Student: The target is formyltetrahydrofolate deformylase, with this sequence: MQPEPAAPATHLPAPAGTPSTGSDAAWAGDRSAGNHWTLTFACPDQPGIVHAVSGAVVQARGNITESQQFSSADTGRFFMRLQVESPITREEFAAALLPITEHYGMTWRLDVVGRPLRTLVLASTAAHCVNDLLFRQRAGQLAVEIPLILSNHGSLRDLAEFYGVPFESRPVVSPQTKREFEARVLAVVEEHDVELVVLARYMQILSPELCASLAGRAINIHHSFLPGFKGANPYKQAHARGVKLIGATAHFVTSDLDEGPIIEQNVVRVDHSHSVAQLVAIGQDEESRTLTQAVKWFTEDRVLLDGARTIIFR

The starting minibinder has this sequence: MSRLERQIVAYLAKEGVTLDGDEADWSFDEDYALLKAREGGKLFLIQVYVIGMESENPKFIIISHQPA

Computed backbone of the complex, before any changes:
Amino acid sequence: MQPEPAAPATHLPAPAGTPSTGSDAAWAGDRSAGNHWTLTFACPDQPGIVHAVSGAVVQARGNITESQQFSSADTGRFFMRLQVESPITREEFAAALLPITEHYGMTWRLDVVGRPLRTLVLASTAAHCVNDLLFRQRAGQLAVEIPLILSNHGSLRDLAEFYGVPFESRPVVSPQTKREFEARVLAVVEEHDVELVVLARYMQILSPELCASLAGRAINIHHSFLPGFKGANPYKQAHARGVKLIGATAHFVTSDLDEGPIIEQNVVRVDHSHSVAQLVAIGQDEESRTLTQAVKWFTEDRVLLDGARTIIFR
Amino acid sequence: MSRLERQIVAYLAKEGVTLDGDEADWSFDEDYALLKAREGGKLFLIQVYVIGMESENPKFIIISHQPA
């Protein structure tokens, strides 16, 4: 049973119906631990949900290795994230869950723990976010598989090649080249079954059509100031104003620029001793850290949508 | 408002995009200017490619002009 209409309308495979690949044993490559999944779901809040789901885990001869839940009084919805080890196949477990998911009207997803998500990275000229994502991926700290970095500039090619990630540049200098770039994004999403799009300091406004196409699976990063600054060079303005806090916000992309559901925010204390250049450097550190954290939570199925807000199971 | 911002506003007006006042939220990055501004009482997102951003006489191309 598929999620409600708020789930992205994409070419990506639905979580339900993912076939089991392990037919001949409880994981030939990891026979001592069994199969390990993440189950996430949301439904109307009511008694008996946890009892029913934990009962299915017992029937699967499973063990719950992580369990997180939240009841939203505002929306009347219940959210849960479980990690389960079990000797049965994912297909068998999904079949056992189906009557429960239908009874409670669940929107749900079942995925393999640690499976890298196919992730398209969009960038412009700034390297700090792309560099952190690539480093964390190579270090085994970020479960992404990046088939392509797509940019409106060529300047990050050497960085991408250093990490062995394909790189493509397509200038955006007119309405036509903007449409061509966005058509290329959608083509890559289809060609590689992309599950996540990361705007790693990609500085173009996405069209409303592309935003709708990527709803719920595109993450952007932007700097945040208190107060906000208008005009050119916000770090110079922040310095001149003497701000004491600077930060960054990672959020889902929607047609409302920089106003999509927030996933992570970070702030750092600064003071009069920081030059403009030092504020820029600190801000870039916060951007890379905040974006990477949001991507990590997304890849671990820790981010659930509750209308315009997120539930983050840390 | 900066000289570049005034030049962009003048360019937009020449292109038939007349903003409701001098107040806009600006962001500049690379060779692009992004503004969030009111036009005919509605809020718009406008992105402009800037050729020669540091010159006295930059040239401009509207990349996108869409409701916010």

Tutor: All the structures and outcomes here come from computation, and none is measured in an experiment.

Student: What does S27->E do in the binder's first strand?

Tutor: It is predicted to strengthen binding greatly. S27 has no stable contact with the target, whereas the longer glutamate reaches target H222, lies against it and forms a hydrogen bond. That gain appears to outweigh the nearby negative charge of target D258. Elsewhere, binder E30 gains a hydrogen bond to target S124, and binder Q47 trades its bond to the target's M203 backbone for one to Q204. This variant becomes the parent.

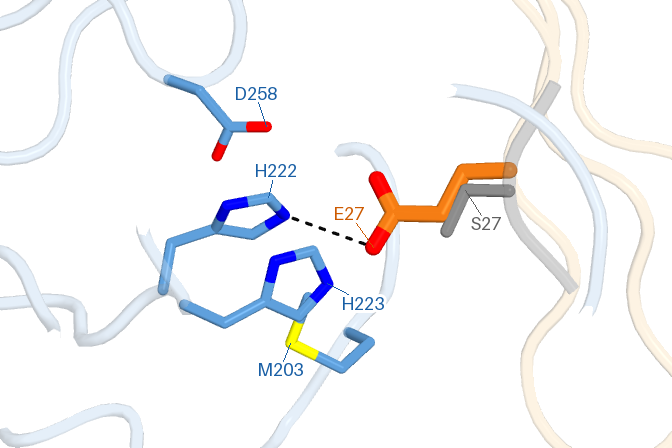
S27->E, with the old side chain in gray, the new one in orange and target M203, H222, H223 and D258 in blue. Throughout, dashed lines are the polar contacts of just the one model drawn; only those that persist from model to model count as bonds in the text.

Student: What about F28->L in the first strand with Q47->M in the third?

Tutor: That variant ranks far lower, so the parent stays. In the parent, F28 rests against target G231 and A232, while Q47 hydrogen-bonds to target Q204 and touches I205. The variant cannot be placed reliably, so its contacts are unknown. Losing the aromatic ring or the amide could be responsible.

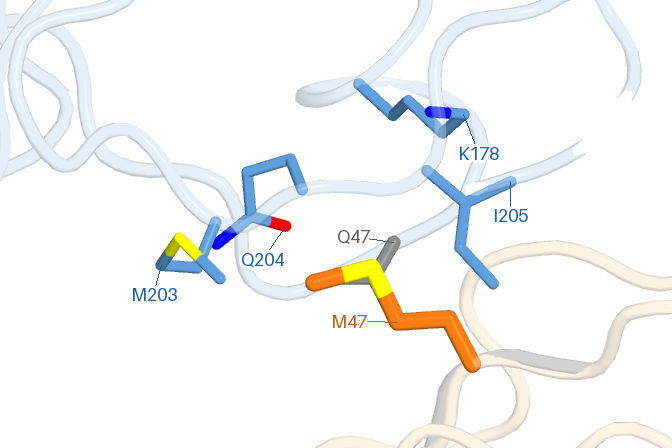
Q47->M, overlaid on the parent's pose beside target K178, M203, Q204 and I205.

Student: And shortening two loop residues, with E23->D and E30->D?

Tutor: Predicted binding is stronger, and both edits carry forward. Position 23 has no lasting target contact in either form. D30 keeps the hydrogen bonds to target S124 and T125, though the bond to the T125 backbone disappears. A shorter acid may hold this polar patch with less flexibility to lose, but the contacts show no clear gain, and neither edit can be credited alone.

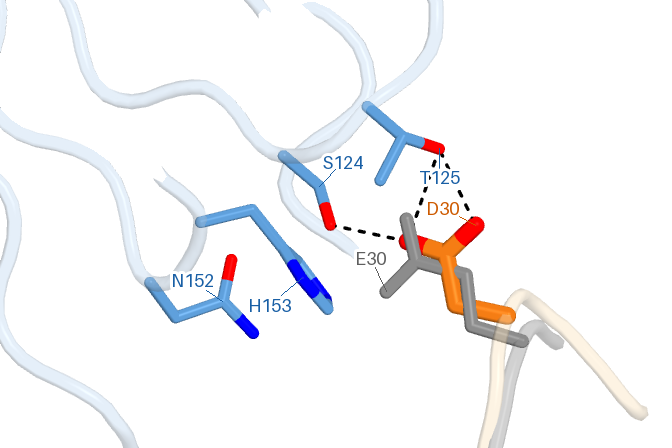
E30->D beside target S124, T125, N152 and H153.

Student: How does the loop edit A24->I fare?

Tutor: It ranks about level with the parent and is not kept. Alanine makes no consistent contact, and isoleucine only grazes target K230, so it probably buries little of its added surface. Binder D23 gains a salt bridge to K230, without evident benefit.

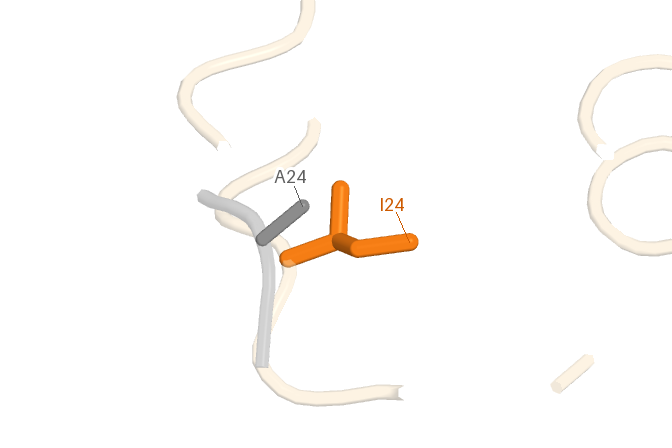
A24->I, with no target residue near enough to draw.

Student: What happens with D30->L?

Tutor: This variant is expected to be a much weaker binder, so D30 stays. Leucine still touches target T125, but its hydrocarbon side chain cannot make the aspartate's hydrogen bonds to S124 and T125. Those hydroxyl-bearing residues seem to need a polar partner. The salt bridge from binder D29 to target R201 also disappears.

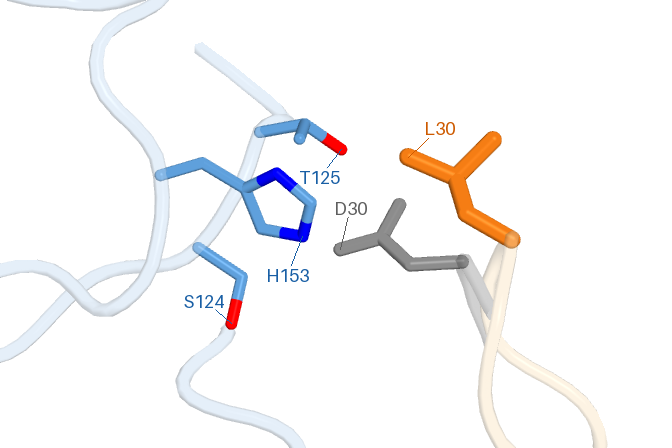
D30->L beside target S124, T125 and H153.

Student: Suppose E5->D in the helix is paired with E27->H?

Tutor: The pair is predicted to weaken binding and is dropped. E5 hydrogen-bonds to the backbone of target A232, while the shorter D5 only brushes G231 and A232. H27 loses the glutamate's hold on target H222. Either loss could matter, and a new backbone hydrogen bond from binder D23 to target K230 apparently does not compensate.

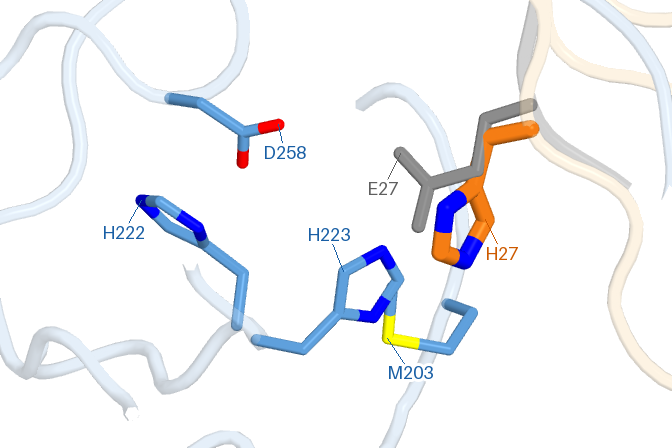
E27->H near target M203, H222, H223 and D258.

Student: What about W26->F in the first strand with I46->V in the third?

Tutor: Predicted binding is essentially unchanged, and the parent stays. F26 loses the tryptophan's packing against target G231 but keeps the backbone-to-backbone hydrogen bond with it, which needs no particular side chain. At position 46, either residue only skims target I205. The extra bulk at these positions seems to contribute little.

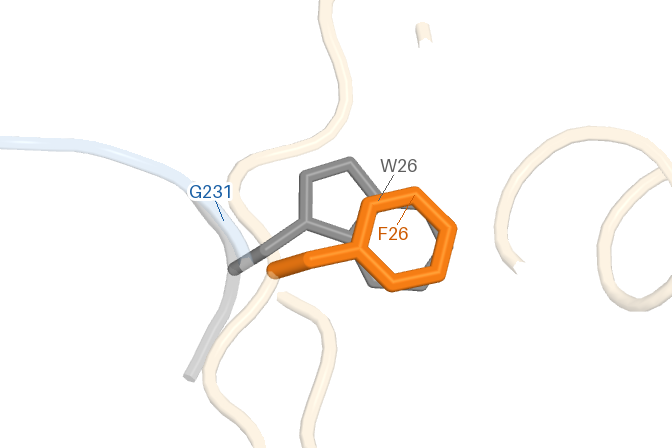
W26->F next to target G231.

Student: And D29->S in the first strand with I62->L in the fourth?

Tutor: This variant ranks higher and becomes the parent. S29 still lies against target M203 but gives up the salt bridge to R201. Position 62 has only a glancing contact with target P175 before and after, and binder Q47 loses its packing against target Q204. These contacts do not explain the improvement, though they suggest that the salt bridge is dispensable.

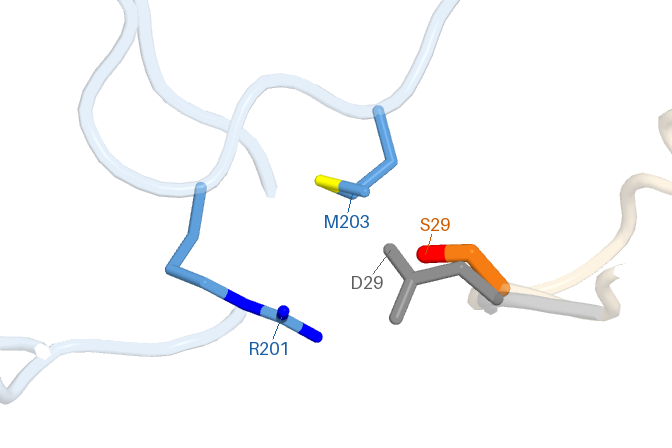
D29->S beside target R201 and M203.

Student: How does D30->Y do together with I63->Q in the fourth strand?

Tutor: Predicted binding is far weaker, and neither edit is kept. In the parent, D30 hydrogen-bonds to target T125 and sits against H153, while I63 nestles against target V173, S174 and K178. No trustworthy pose emerges for the variant. Tyrosine may crowd the polar patch, or glutamine may be a poor substitute for the nonpolar isoleucine.

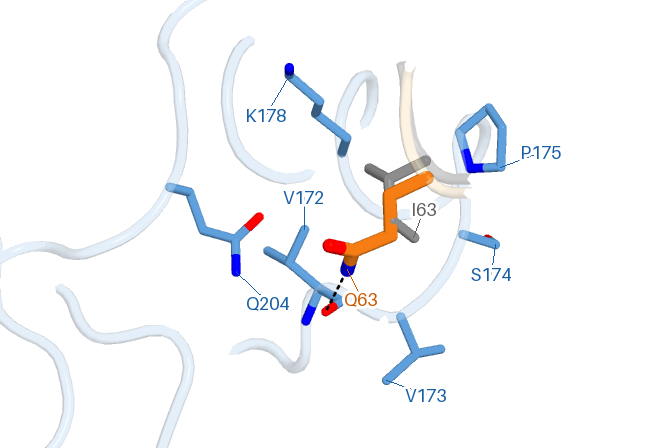
I63->Q among target V172, V173, S174, P175, K178 and Q204.

Student: What of L45->R in the third strand with Q66->V in the fourth?

Tutor: That variant ranks far below the parent and is set aside. R45 retains the leucine's contacts with target I205 and L257, but brings a charge to nonpolar neighbors. Q66 lies against target I205 and P208 and hydrogen-bonds to the L206 backbone, whereas the short valine scarcely reaches I205. Either edit could be costly, even though binder Q47 gains contacts with target M203 and Q204.

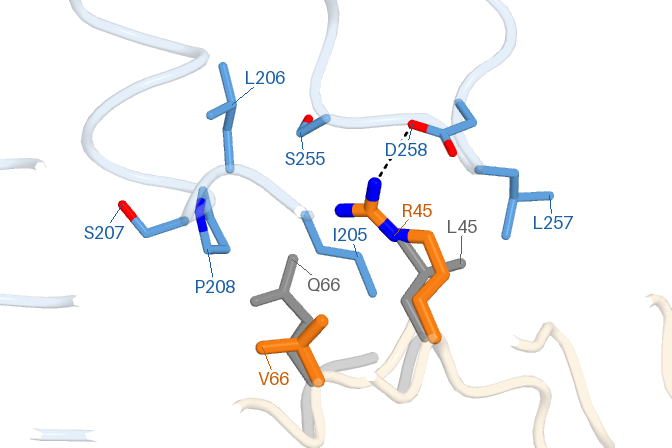
L45->R and Q66->V, with target residues including I205, L206, P208 and L257.

Student: And K36->N in the second strand with Q66->Y?

Tutor: Together they are predicted to weaken binding sharply, so the parent stands. K36 forms a salt bridge with target E259, which neutral asparagine cannot reproduce. Tyrosine puts a large ring in place of the amide that bonds to the target's L206 backbone. Both are plausible costs, but the variant's placement is too uncertain to tell.

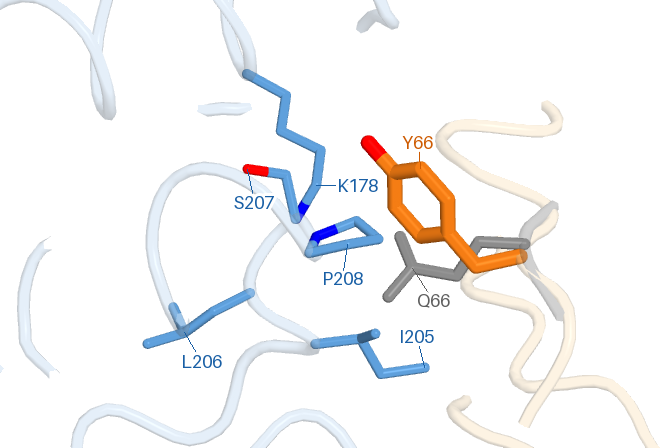
Q66->Y, overlaid on the parent's pose near target K178, I205, L206, S207 and P208.

Student: What do W26->Q and E27->T do?

Tutor: They give a variant that ranks lower and is not kept. Q26 makes a backbone hydrogen bond with target G231 but lacks the tryptophan's packing, and T27 has no stable contact with target H222. Serine and histidine also fail to hold H222, which points toward position 27, although a cost from Q26 cannot be excluded.

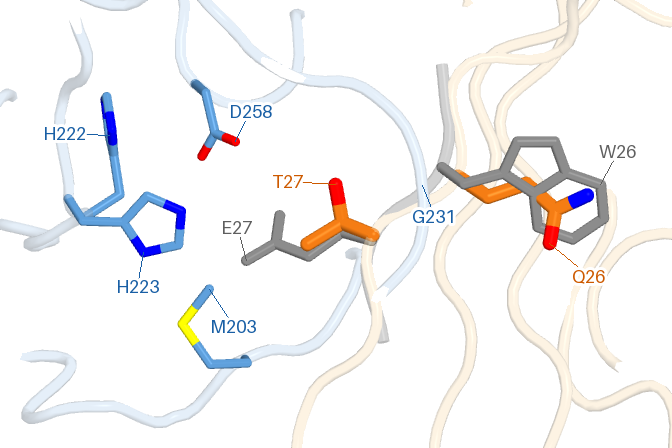
W26->Q and E27->T near target M203, H222, H223, G231 and D258.

Student: How about L45->Y alone?

Tutor: It is expected to bind about as well as the parent, which keeps L45. Tyrosine preserves the contacts with target I205 and L257 and adds a hydrogen bond to the L257 backbone. There seems to be room for a ring, and the new bond may merely repay the cost of taking the hydroxyl out of water.

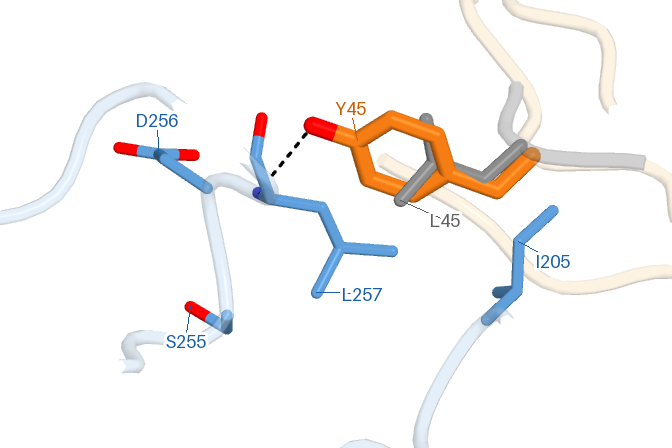
L45->Y beside target I205, S255, D256 and L257.

Student: What if W26->Q comes with D30->H?

Tutor: Predicted binding is much weaker, and both edits are dropped. Q26 again bonds to target G231 through the backbone. H30 still touches target T125 and H153 but loses the hydrogen bond to T125. The resemblance to D30->L suggests that filling this space is not enough, though the histidine's effect is not isolated.

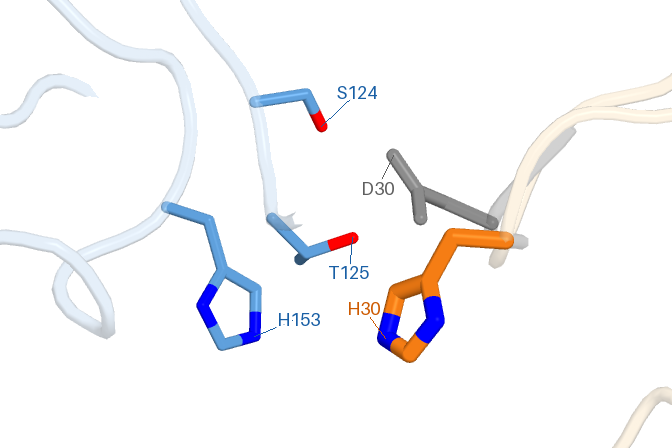
D30->H beside target S124, T125 and H153.

Student: And D30->L with L34->Q in the second strand?

Tutor: This variant ranks far lower, leaving the parent in place. L30 again touches target T125 without a hydrogen bond. Q34 stays against target I205 and bonds to the M203 backbone, while binder Q47 loses its bond to the I205 backbone. D30->L is already very costly alone, so the share due to L34->Q is unclear.

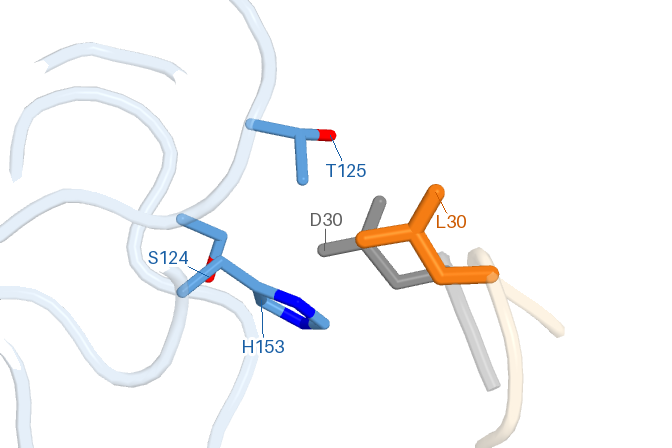
D30->L with target S124, T125 and H153 around it.

Student: What about L34->V with Q47->W?

Tutor: The result is expected to be a far weaker binder and is not carried forward. In the parent, L34 leans on target I205, and Q47 hydrogen-bonds to target K178, Q204 and the I205 backbone. The variant has no dependable pose. A bulky tryptophan probably cannot reproduce that network, and valine may fall short of I205.

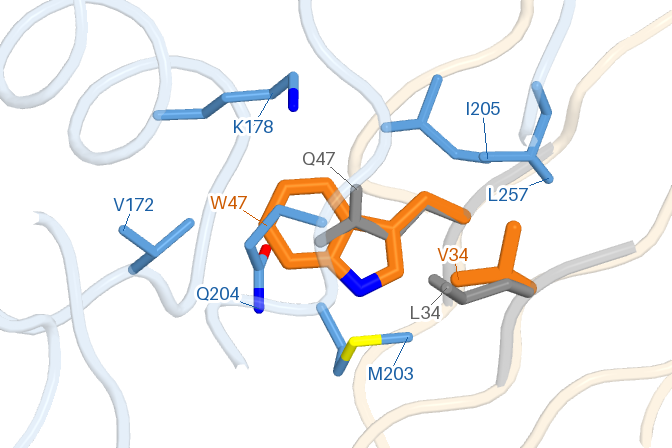
L34->V and Q47->W, overlaid on the parent's pose with target residues including K178, M203, Q204 and I205.

Student: What does L34->Y do alone?

Tutor: It is predicted to weaken binding, so L34 stays. Leucine contacts target I205, while tyrosine spreads across M203, Q204 and I205 and hydrogen-bonds to the M203 backbone. Yet binder Q47 loses its bond to the I205 backbone, as it does in the variant containing L34->Q. The added contacts may come at this neighbor's expense.

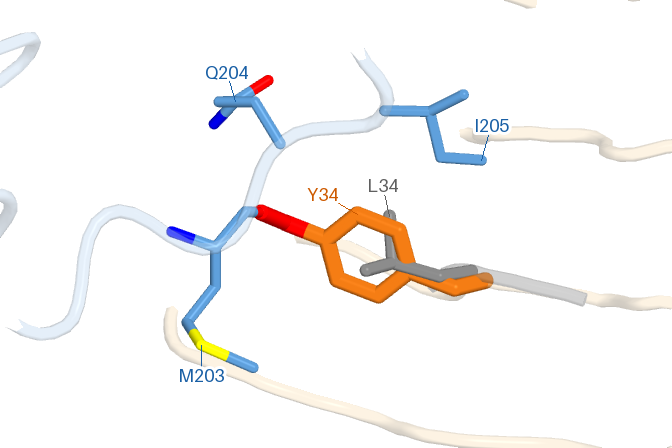
L34->Y beside target M203, Q204 and I205.

Student: Which design is best overall?

Tutor: The current parent, which carries E23->D, S27->E, D29->S, E30->D and I62->L. It ranks far higher than the start, and its interface is predicted with confidence. Its sequence is: MSRLERQIVAYLAKEGVTLDGDDADWEFSDDYALLKAREGGKLFLIQVYVIGMESENPKFILISHQPA

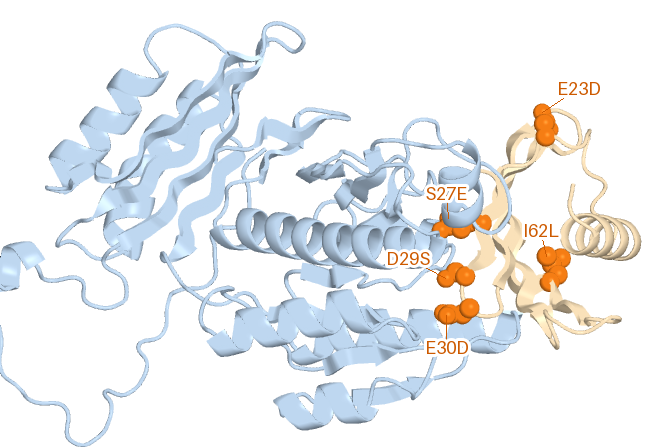
The final complex, with the target in pale blue, the binder in pale orange and side chains that differ from the start as orange spheres.

Student: So what does this target want from a binder?

Tutor: The predictions most clearly favor glutamate at binder position 27, reaching target H222, and a small hydrogen-bonding acid at 30, facing target T125. Around target I205 they favor leucine at binder position 34 and accept leucine or tyrosine at 45.

They also favor keeping binder Q47 and Q66, whose amides bond to the target backbone at I205 and L206, along with I63 against target V173 and K36 opposite target E259. That evidence is less direct, because it comes from paired edits. Binder D25, Y32, Y49 and S64 also contact the target, but no variant tests them.

The predictions disfavor leucine at 30 and tyrosine at 34. With the same caution about pairs, they also disfavor rings at 30, arginine at 45 and replacing E27 or F28. Positions 24 and 46 appear more tolerant, as does an aromatic swap at 26. An extra hydrogen bond or salt bridge does not by itself strengthen predicted binding, especially when a neighbor loses a bond in exchange.